# Reading a nanobody interface against the Vsr endonuclease

The target was the DNA mismatch endonuclease Vsr from Acidisoma cellulosilyticum, and the binder was a nanobody of 124 residues. Every structure and effect described here was predicted by computation and judged at the interface, with nothing measured in the laboratory.

Target sequence: MAAIRTGNTKPELAVRRALHARGFRYRLHVKALPGTPDLVMPGRRVAVFVHGCFWHGCLKCDRGIRRPKENAEFWAKKLTQNQARDSRNVVDLQALGWRVVTFWECDTRSKEKLESAIDGLQTFVRV

Starting nanobody: QVQLVESGGGLVQAGGSLRLSCAASGRTFGLVTMGWFRQAPGKEREFVAAIDVVTGSTYYADSVKGRFTISRDNAKNTVYLQMNSLKPEDTAVYYCAAKRTSLQVFGPEDFDYWGQGTQVTVSS

Computed backbone of the complex, before any changes:
């Protein structure tokens, strides 16, 4: 059984390193917040999730789109549960006054895509 | 309050191209997802494409993949839909839509703000 990391995943580290290089300040894994966002910027009330594409069902890459054929019903139910939890966490965070941004694993694997996503986040946070 | 204004619709021959624009104004702070829906006469509104305006991630309906490209210009709060290799079945009113979440759910009920629509007509 391959255990899912609860934090410090390779995609998460890539996002953190890119943010650090640009001088962003953030806190990690704040358990008091719904869903324990991978990082938060409290001064701007921005919460960031970095989602594994398989586990959260990314709609734009093969890792998220291709589903296991063995035990397909189990994995489909698991995905539905994860996606429902993701939606609930976003709603709860927004009710607490947070803006929520999600990075997908596939967006972190290309330096070009990651830098573009961080540029967008930088603009989003400044407000 | 967010206002979405589409432009670029029109009449085009099959195989041709059009570029739609959607400019967002008002309280655009916190918008995360913008996209396009379309509705042909007598049919339900259907998803076409979406872009996460923060991260640049793009999503497409199967019927338009490879032919349509969604893009953004954050400085202008504008998204574009480049429509190539147009077919008569692409004929519809195209609506710009926006929401404040990055959730990958693209039903009409998942979007909070809507434009007035722009007509695209593809003749054979």
């Amino acid at each position: 059984m391959a255990a899912i990391r609860t934090g410090n995943t390779k995609p998460e580290l890539a996002v953190r390193r890119a943010l650090h290089a640009r001088g962003f300040r953030y806190r990690l894994h704040v358990k008091a917040l719904p869903g324990t966002p991978d990082l938060v910027m409290p001064g701007r009330r921005v919460a960031v999730f970095v989602h594994g594409c398989f586990w959260h069902g990314c709609l734009k890459c093969d890792r998220g789109i291709r589903r296991p054929k063995e035990n397909a019903e189990f994995w489909a139910k698991k995905l539905t549960q994860n996606q429902a939890r993701d939606s609930r966490n976003v709603v709860d965070l927004q009710a607490l006054g947070w803006r929520v941004v999600t990075f997908w694993e596939c967006d972190t694997r290309s330096k070009e895509k990651l830098e573009s996503a961080i540029d967008g986040l930088q603009t989003f946070v400044r407000v | 309050q967010v206002q979405l204004v589409e432009s670029g619709g029109g009449l085009v021959q099959a195989g041709g191209s059009l570029r739609l624009s959607c400019a967002a104004s008002g309280r655009t702070f916190g918008l995360v997802t913008m996209g396009w829906f379309r509705q042909a006469p007598g049919k339900e509104r259907e998803f076409v494409a979406a872009i996460d305006v923060v991260t640049g991630s793009t999503y497409y309906a199967d019927s338009v993949k490879g032919r349509f490209t969604i893009s953004r210009d954050n400085a202008k709060n504008t998204v574009y839909l480049q429509m190539n290799s147009l077919k008569p079945e692409d004929t519809a009113v195209y609506y710009c839509a926006a929401k404040r979440t990055s959730l990958q759910v693209f039903g009409p009920e998942d979007f909070d703000y809507w434009g007035q629509g722009t007509q695209v007509t593809v003749s054979s």

Residues are numbered sequentially along each chain, without an antibody numbering scheme.

The starting design engaged the target with all three CDR loops. In CDR1, Phe29 lay against target Arg99 and Val127, and Val32 against target Phe124. In CDR2, Val54 met a hydrophobic patch formed by target Val101, Leu121 and Phe124, while Ser57 and Tyr59 reached target Lys60. CDR3 stretched from the target helix carrying Ser87, Val90 and Gln94, past Thr102 on a target strand, to the target loop containing Cys58 and Leu59.

Each variant was made from, and compared with, the current lead, meaning the best design up to that point.

## Variant 1: S102H

Ser102 in CDR3 formed a hydrogen bond with target Thr102. Histidine in its place was predicted to diminish binding sharply. The complex could no longer be modelled with confidence, perhaps because an imidazole ring needs more room than exists beside the target strand. The starting design remained the lead.

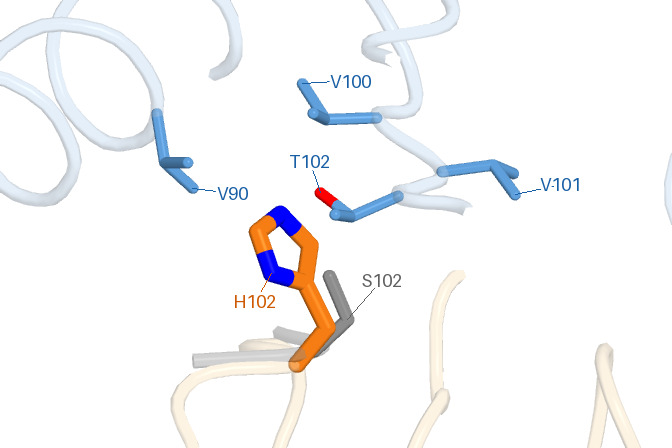
S102H beside target Val90, Val100, Val101 and Thr102, with the old side chain in gray, the new one in orange and target residues in blue. Here and below, any dashes link polar atoms that lie close in one sampled model; the text follows the consensus of the predictions, so the two can differ.

## Variant 2: F29I and T55D

Binder Phe29 rested against target Arg99 and Val127, and binder Thr55 against target Ala117. Together, the substitutions were predicted to be severely damaging and were dropped. No reliable binding arrangement emerged. Isoleucine gives up a flat aromatic face, and aspartate brings a charge to a nonpolar contact, so either could have been responsible.

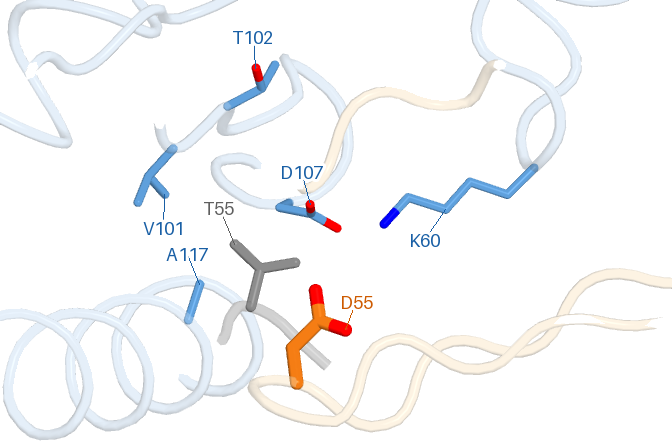
T55D near target Lys60, Val101, Thr102, Asp107 and Ala117.

## Variant 3: Y59H and S102A

Binder Tyr59 leaned on target Lys60, while Ser102 made its hydrogen bond to target Thr102. This variant was predicted to bind more weakly, leaving the lead unchanged. His59 still reached Lys60, but binder Ser57 lost its contact with that lysine, and Ala102 only grazed target Thr102 and Trp104. The smaller ring, the missing hydroxyl at position 102, or both might have explained the decline.

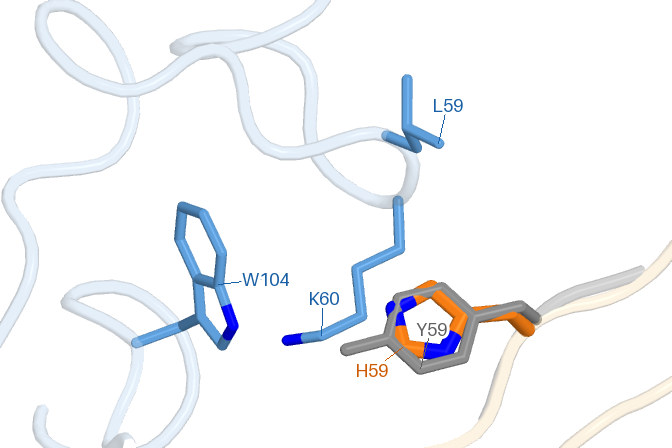
Y59H with target Leu59, Lys60 and Trp104.

## Variant 4: V54T

Binder Val54 nestled among target Val101, Leu121 and Phe124. Threonine was predicted to diminish binding greatly and was not kept. The nanobody's placement became uncertain. Threonine has nearly the shape of valine but trades a methyl for a hydroxyl, so the likely cost was burying a polar group among side chains that cannot hydrogen-bond with it.

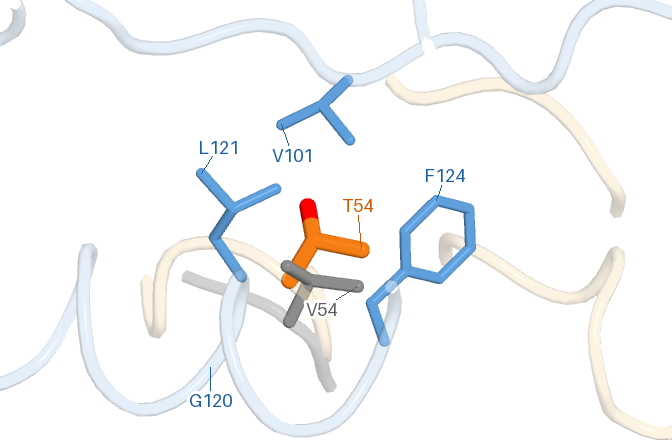
V54T beside target Val101, Gly120, Leu121 and Phe124.

## Variant 5: S102A

Here the binder serine that bonded to target Thr102 became alanine with no accompanying change. The substitution was predicted to be tolerated, with binding about the same, and the lead stayed as it was. Ala102 merely brushed Thr102, so the hydrogen bond appeared dispensable. Given the histidine result, small size probably mattered more than polarity. The comparison also pointed to Y59H as the likelier problem in variant 3.

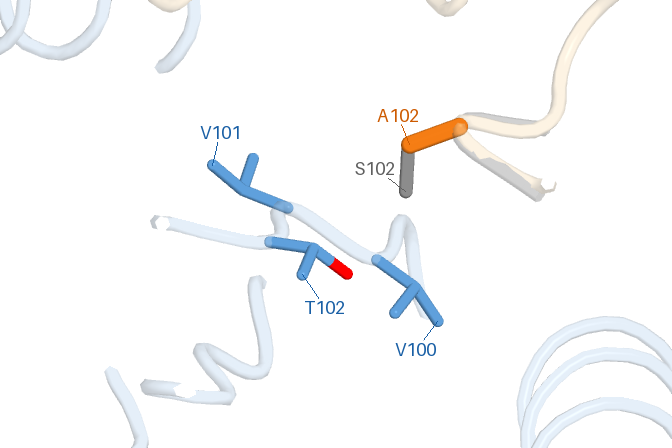
S102A next to target Val100, Val101 and Thr102.

## Variant 6: V54I and Y59R

Binder Val54 occupied the hydrophobic patch, and binder Tyr59 lay along target Lys60. The pair was predicted to bind far more weakly and was set aside. The model gave no trustworthy complex. Isoleucine may have overfilled a snug site, or arginine may have been repelled by the lysine, but this variant could not separate those possibilities.

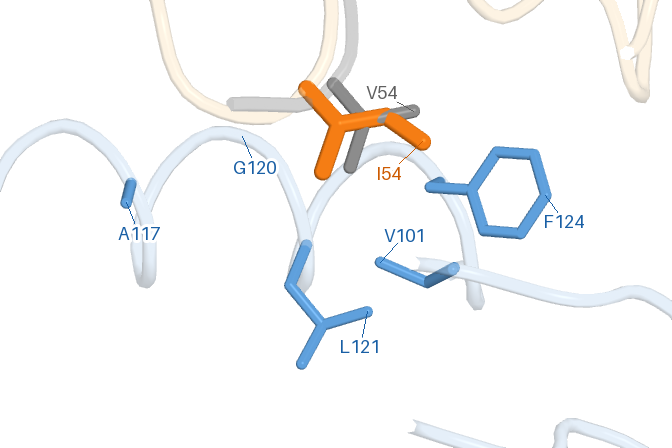
V54I among target Val101, Ala117, Gly120, Leu121 and Phe124.

## Variant 7: S57R and Q104L

Binder Ser57 touched target Lys60 and hydrogen-bonded to target Asp107. Binder Gln104 lay against target Cys58, Leu59 and Trp104 and bonded to the backbone of that leucine. The two substitutions were predicted to boost binding, and the variant became the current lead.

Arg57 formed a salt bridge with Asp107 and lay against Lys60 and Trp104, while the backbone of binder Thr58 gained a hydrogen bond to Lys60. Leu104 kept nonpolar contact with target Leu59 and Trp104 but gave up the glutamine's hydrogen bond. The new charge pairing was a plausible source of the gain, although neither substitution was tested alone.

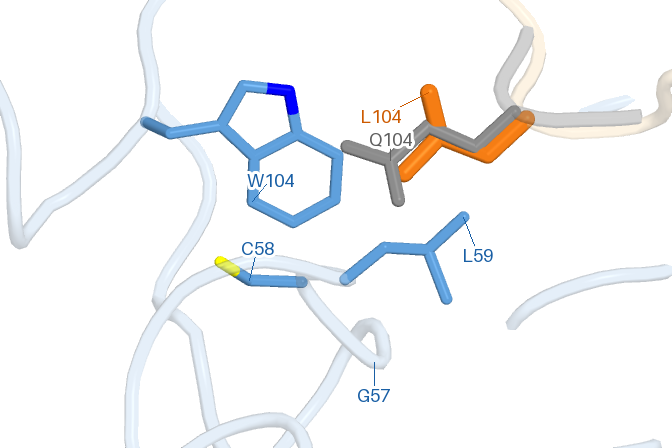
Q104L against target Gly57, Cys58, Leu59 and Trp104.

## Variant 8: T58S and Y59Q

In the current lead, the backbone of binder Thr58 bonded to target Lys60, and binder Tyr59 covered target Leu59 and Lys60. Changing both was predicted to be highly damaging, so neither substitution was carried forward. Ser58 made only faint contact with Lys60, and Gln59 hardly reached Leu59. Losing both the aromatic ring and the hydrogen bond probably loosened the hold on this target loop.

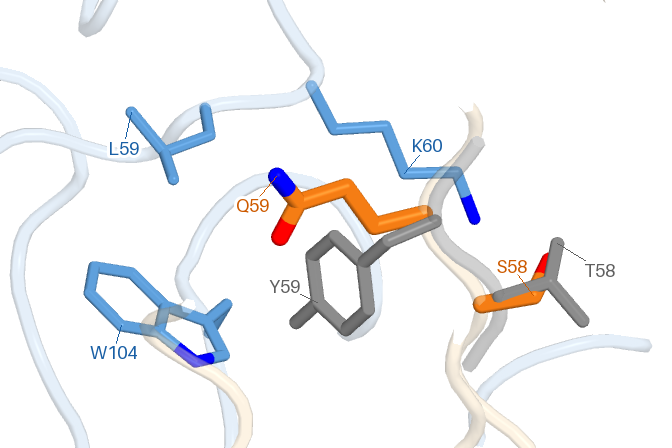
Y59Q and T58S near target Leu59, Lys60 and Trp104.

## Variant 9: Y59D and F106Y

Binder Tyr59 rested on target Leu59 and Lys60, whereas binder Phe106 by now only skimmed that leucine. These substitutions were predicted to diminish binding, and the lead was retained.

Asp59 scarcely touched either target residue, and Tyr106 remained as peripheral as the phenylalanine. Binder Thr55 gained contact with target Phe103, but binder Arg57 sat close to the like charge of Lys60. An acid near a lysine looks attractive, yet the short aspartate apparently could not replace the surface of a tyrosine ring.

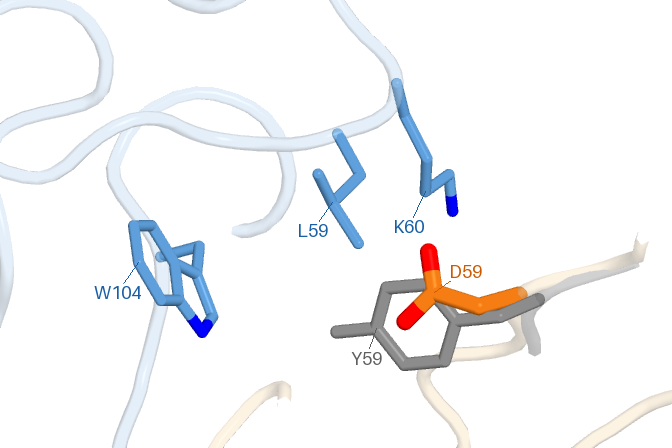
Y59D with target Leu59, Lys60 and Trp104.

## Variant 10: R57Y and L103Y

Binder Arg57 paired with target Asp107 and contacted target Lys60 and Trp104, while binder Leu103 sat against target Ser87. With tyrosine at both positions, the nanobody was predicted to bind much more weakly, and the variant was discarded. Its position on the target could not be established. Tyrosine cannot form the salt bridge, and a bulky ring at position 103 may also have crowded the target helix.

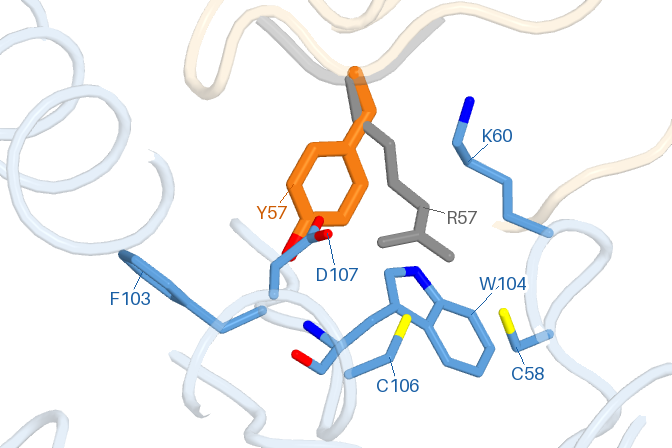
R57Y, laid onto the earlier design's pose, with target Cys58, Lys60, Phe103, Trp104, Cys106 and Asp107.

## Variant 11: L31F and R57E

Binder Leu31 made marginal contact with target Phe124, and Arg57 held the salt bridge to target Asp107. The predicted effect of this pair was a steep loss of binding, so the lead stood. There was no dependable complex to inspect. Glutamate would put a negative charge near Asp107, a reasonable explanation, though the larger residue at position 31 could also have contributed.

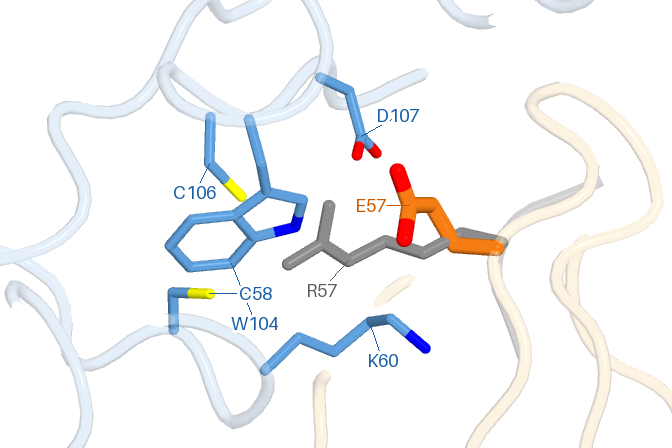
R57E, laid onto the earlier design's pose, with target Cys58, Lys60, Trp104, Cys106 and Asp107.

## Variant 12: R100K

Binder Arg100 hydrogen-bonded to target Gln94 through its backbone. Lysine was predicted to be advantageous, and this variant took over as the current lead. Lys100 preserved both the backbone bond and the positive charge. The contacts did not explain the improvement.

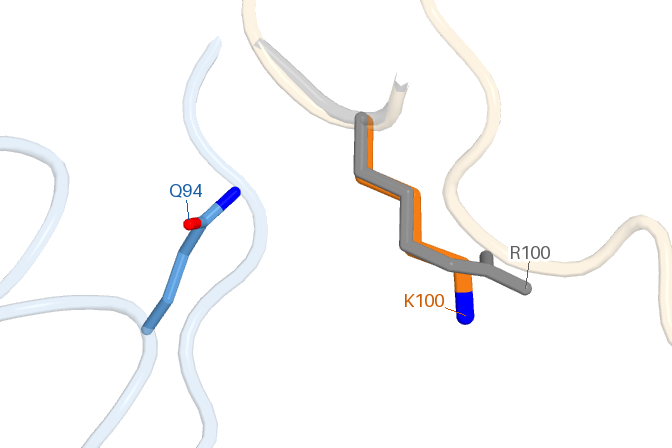
R100K beside target Gln94.

## Variant 13: V54P

Binder Val54 still lay against target Val101, Leu121 and Phe124. Proline was predicted to be very damaging and was not adopted. The binding geometry again became unreliable. Although largely nonpolar, proline restricts the backbone and presents a different shape. Taken with the other variants here, this suggested a site that needed both the shape and the hydrophobicity of valine.

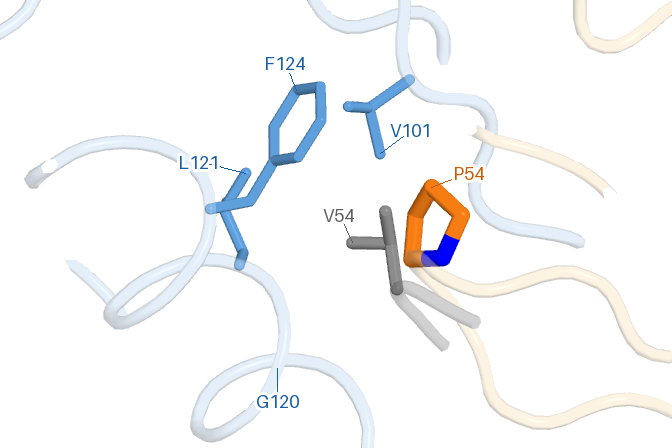
V54P, laid onto the earlier design's pose, with target Val101, Gly120, Leu121 and Phe124.

## Variant 14: G30S and L103H

Binder Gly30 lightly touched target Arg99 and Phe124, and binder Leu103 contacted target Ser87. The combination was predicted to diminish binding substantially, and the lead did not change.

Ser30 made a backbone hydrogen bond to target Gln94, and His103 met target Gln83 instead of Ser87. Meanwhile, binder Phe29 lost contact with target Val127, binder Val32 with target Phe124, and binder Thr101 with target Val90. The loops seemed to have shifted, trading established nonpolar contacts for a polar one, though which substitution caused this was unclear.

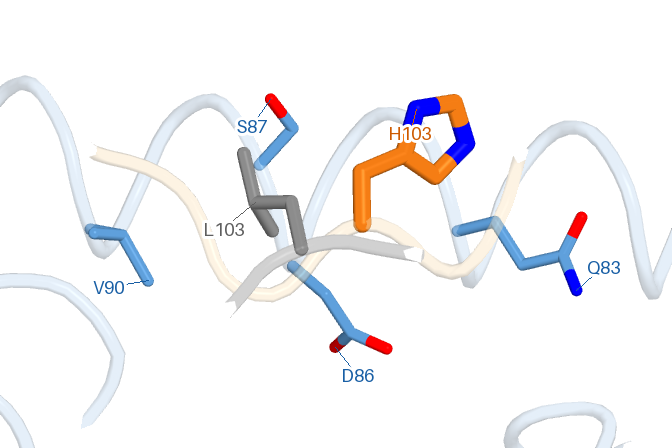
L103H near target Gln83, Asp86, Ser87 and Val90.

## Variant 15: F29W

Binder Phe29 lay against target Arg99 and Val127. With tryptophan there, the nanobody was predicted to bind more tightly, making it the current lead. Trp29 kept those contacts, extended to target Arg45 and hydrogen-bonded to the backbone of Val127. The indole probably suited this site because it offers a broader face to the arginines and carries an NH donor that phenylalanine lacks.

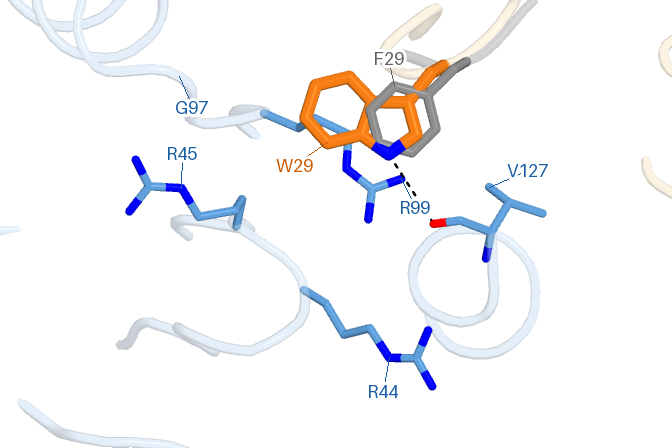
F29W among target Arg44, Arg45, Gly97, Arg99 and Val127.

## Variant 16: S102A and L104Q

Binder Ser102 bonded to target Thr102, and binder Leu104 lay against target Cys58, Leu59 and Trp104. Alanine at the first position and a return to glutamine at the second were predicted to boost binding, and both were kept.

Ala102 had little contact with Thr102. Gln104 preserved the leucine's contacts and added hydrogen bonds to the backbone of target Gly57 and Leu59. Since S102A alone had been neutral in an earlier background, the glutamine was the likelier contributor. By the same reasoning, the gain in variant 7 probably came from Arg57, although neither inference was tested directly.

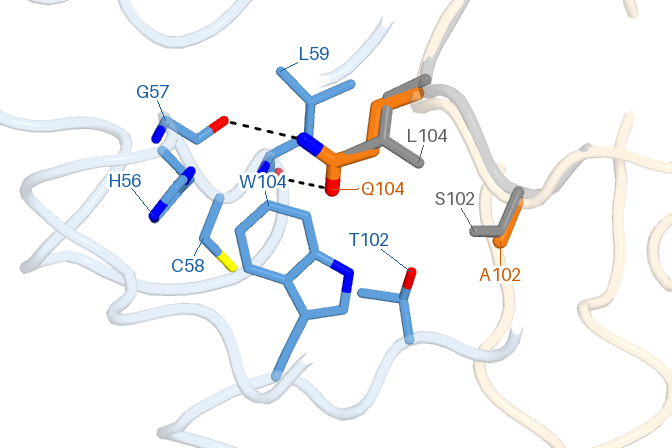
L104Q and S102A with target His56, Gly57, Cys58, Leu59, Thr102 and Trp104.

## The resulting design

Variant 16 was the best overall, differing from the start by F29W, S57R, R100K and S102A. It was predicted to bind far more tightly than the starting nanobody, and its interface was modelled with confidence.

Final nanobody: QVQLVESGGGLVQAGGSLRLSCAASGRTWGLVTMGWFRQAPGKEREFVAAIDVVTGRTYYADSVKGRFTISRDNAKNTVYLQMNSLKPEDTAVYYCAAKKTALQVFGPEDFDYWGQGTQVTVSS

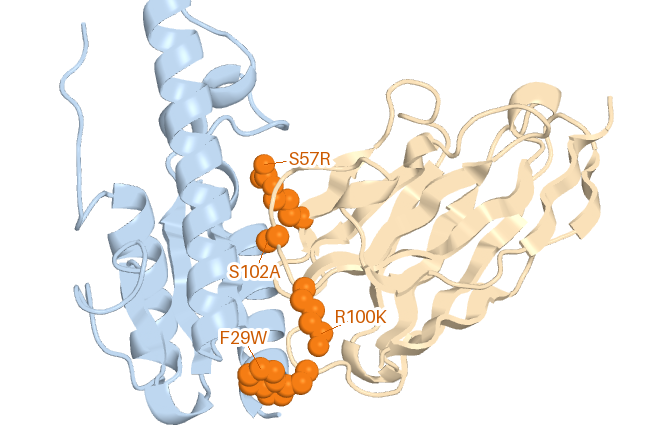
The whole final complex, with the target in pale blue, the binder in pale orange and the side chains that differ from the start as orange spheres.

## What this target wants from a binder

The predictions favored nonpolar contact around target Phe124, supplied by binder Val32 and Val54, with a broad aromatic residue, Trp29, against target Arg45, Arg99 and Val127. At the target loop spanning Gly57 to Lys60, they favored binder Gln104 for backbone hydrogen bonds, Thr58 and Tyr59 for holding the lysine, and Arg57 for pairing with nearby target Asp107. Along the target helix from Asp86 to Gln94, the preferred binder carried Lys100, Thr101 and Leu103, with a small serine or alanine at position 102 facing the adjacent strand.

The clearest things to avoid, on these predictions, were a polar residue or proline at binder position 54 and a bulky ring at 102. Every variant that replaced Tyr59, Arg57 or Leu103 also fared worse, but each carried a second substitution, so those cautions were less certain.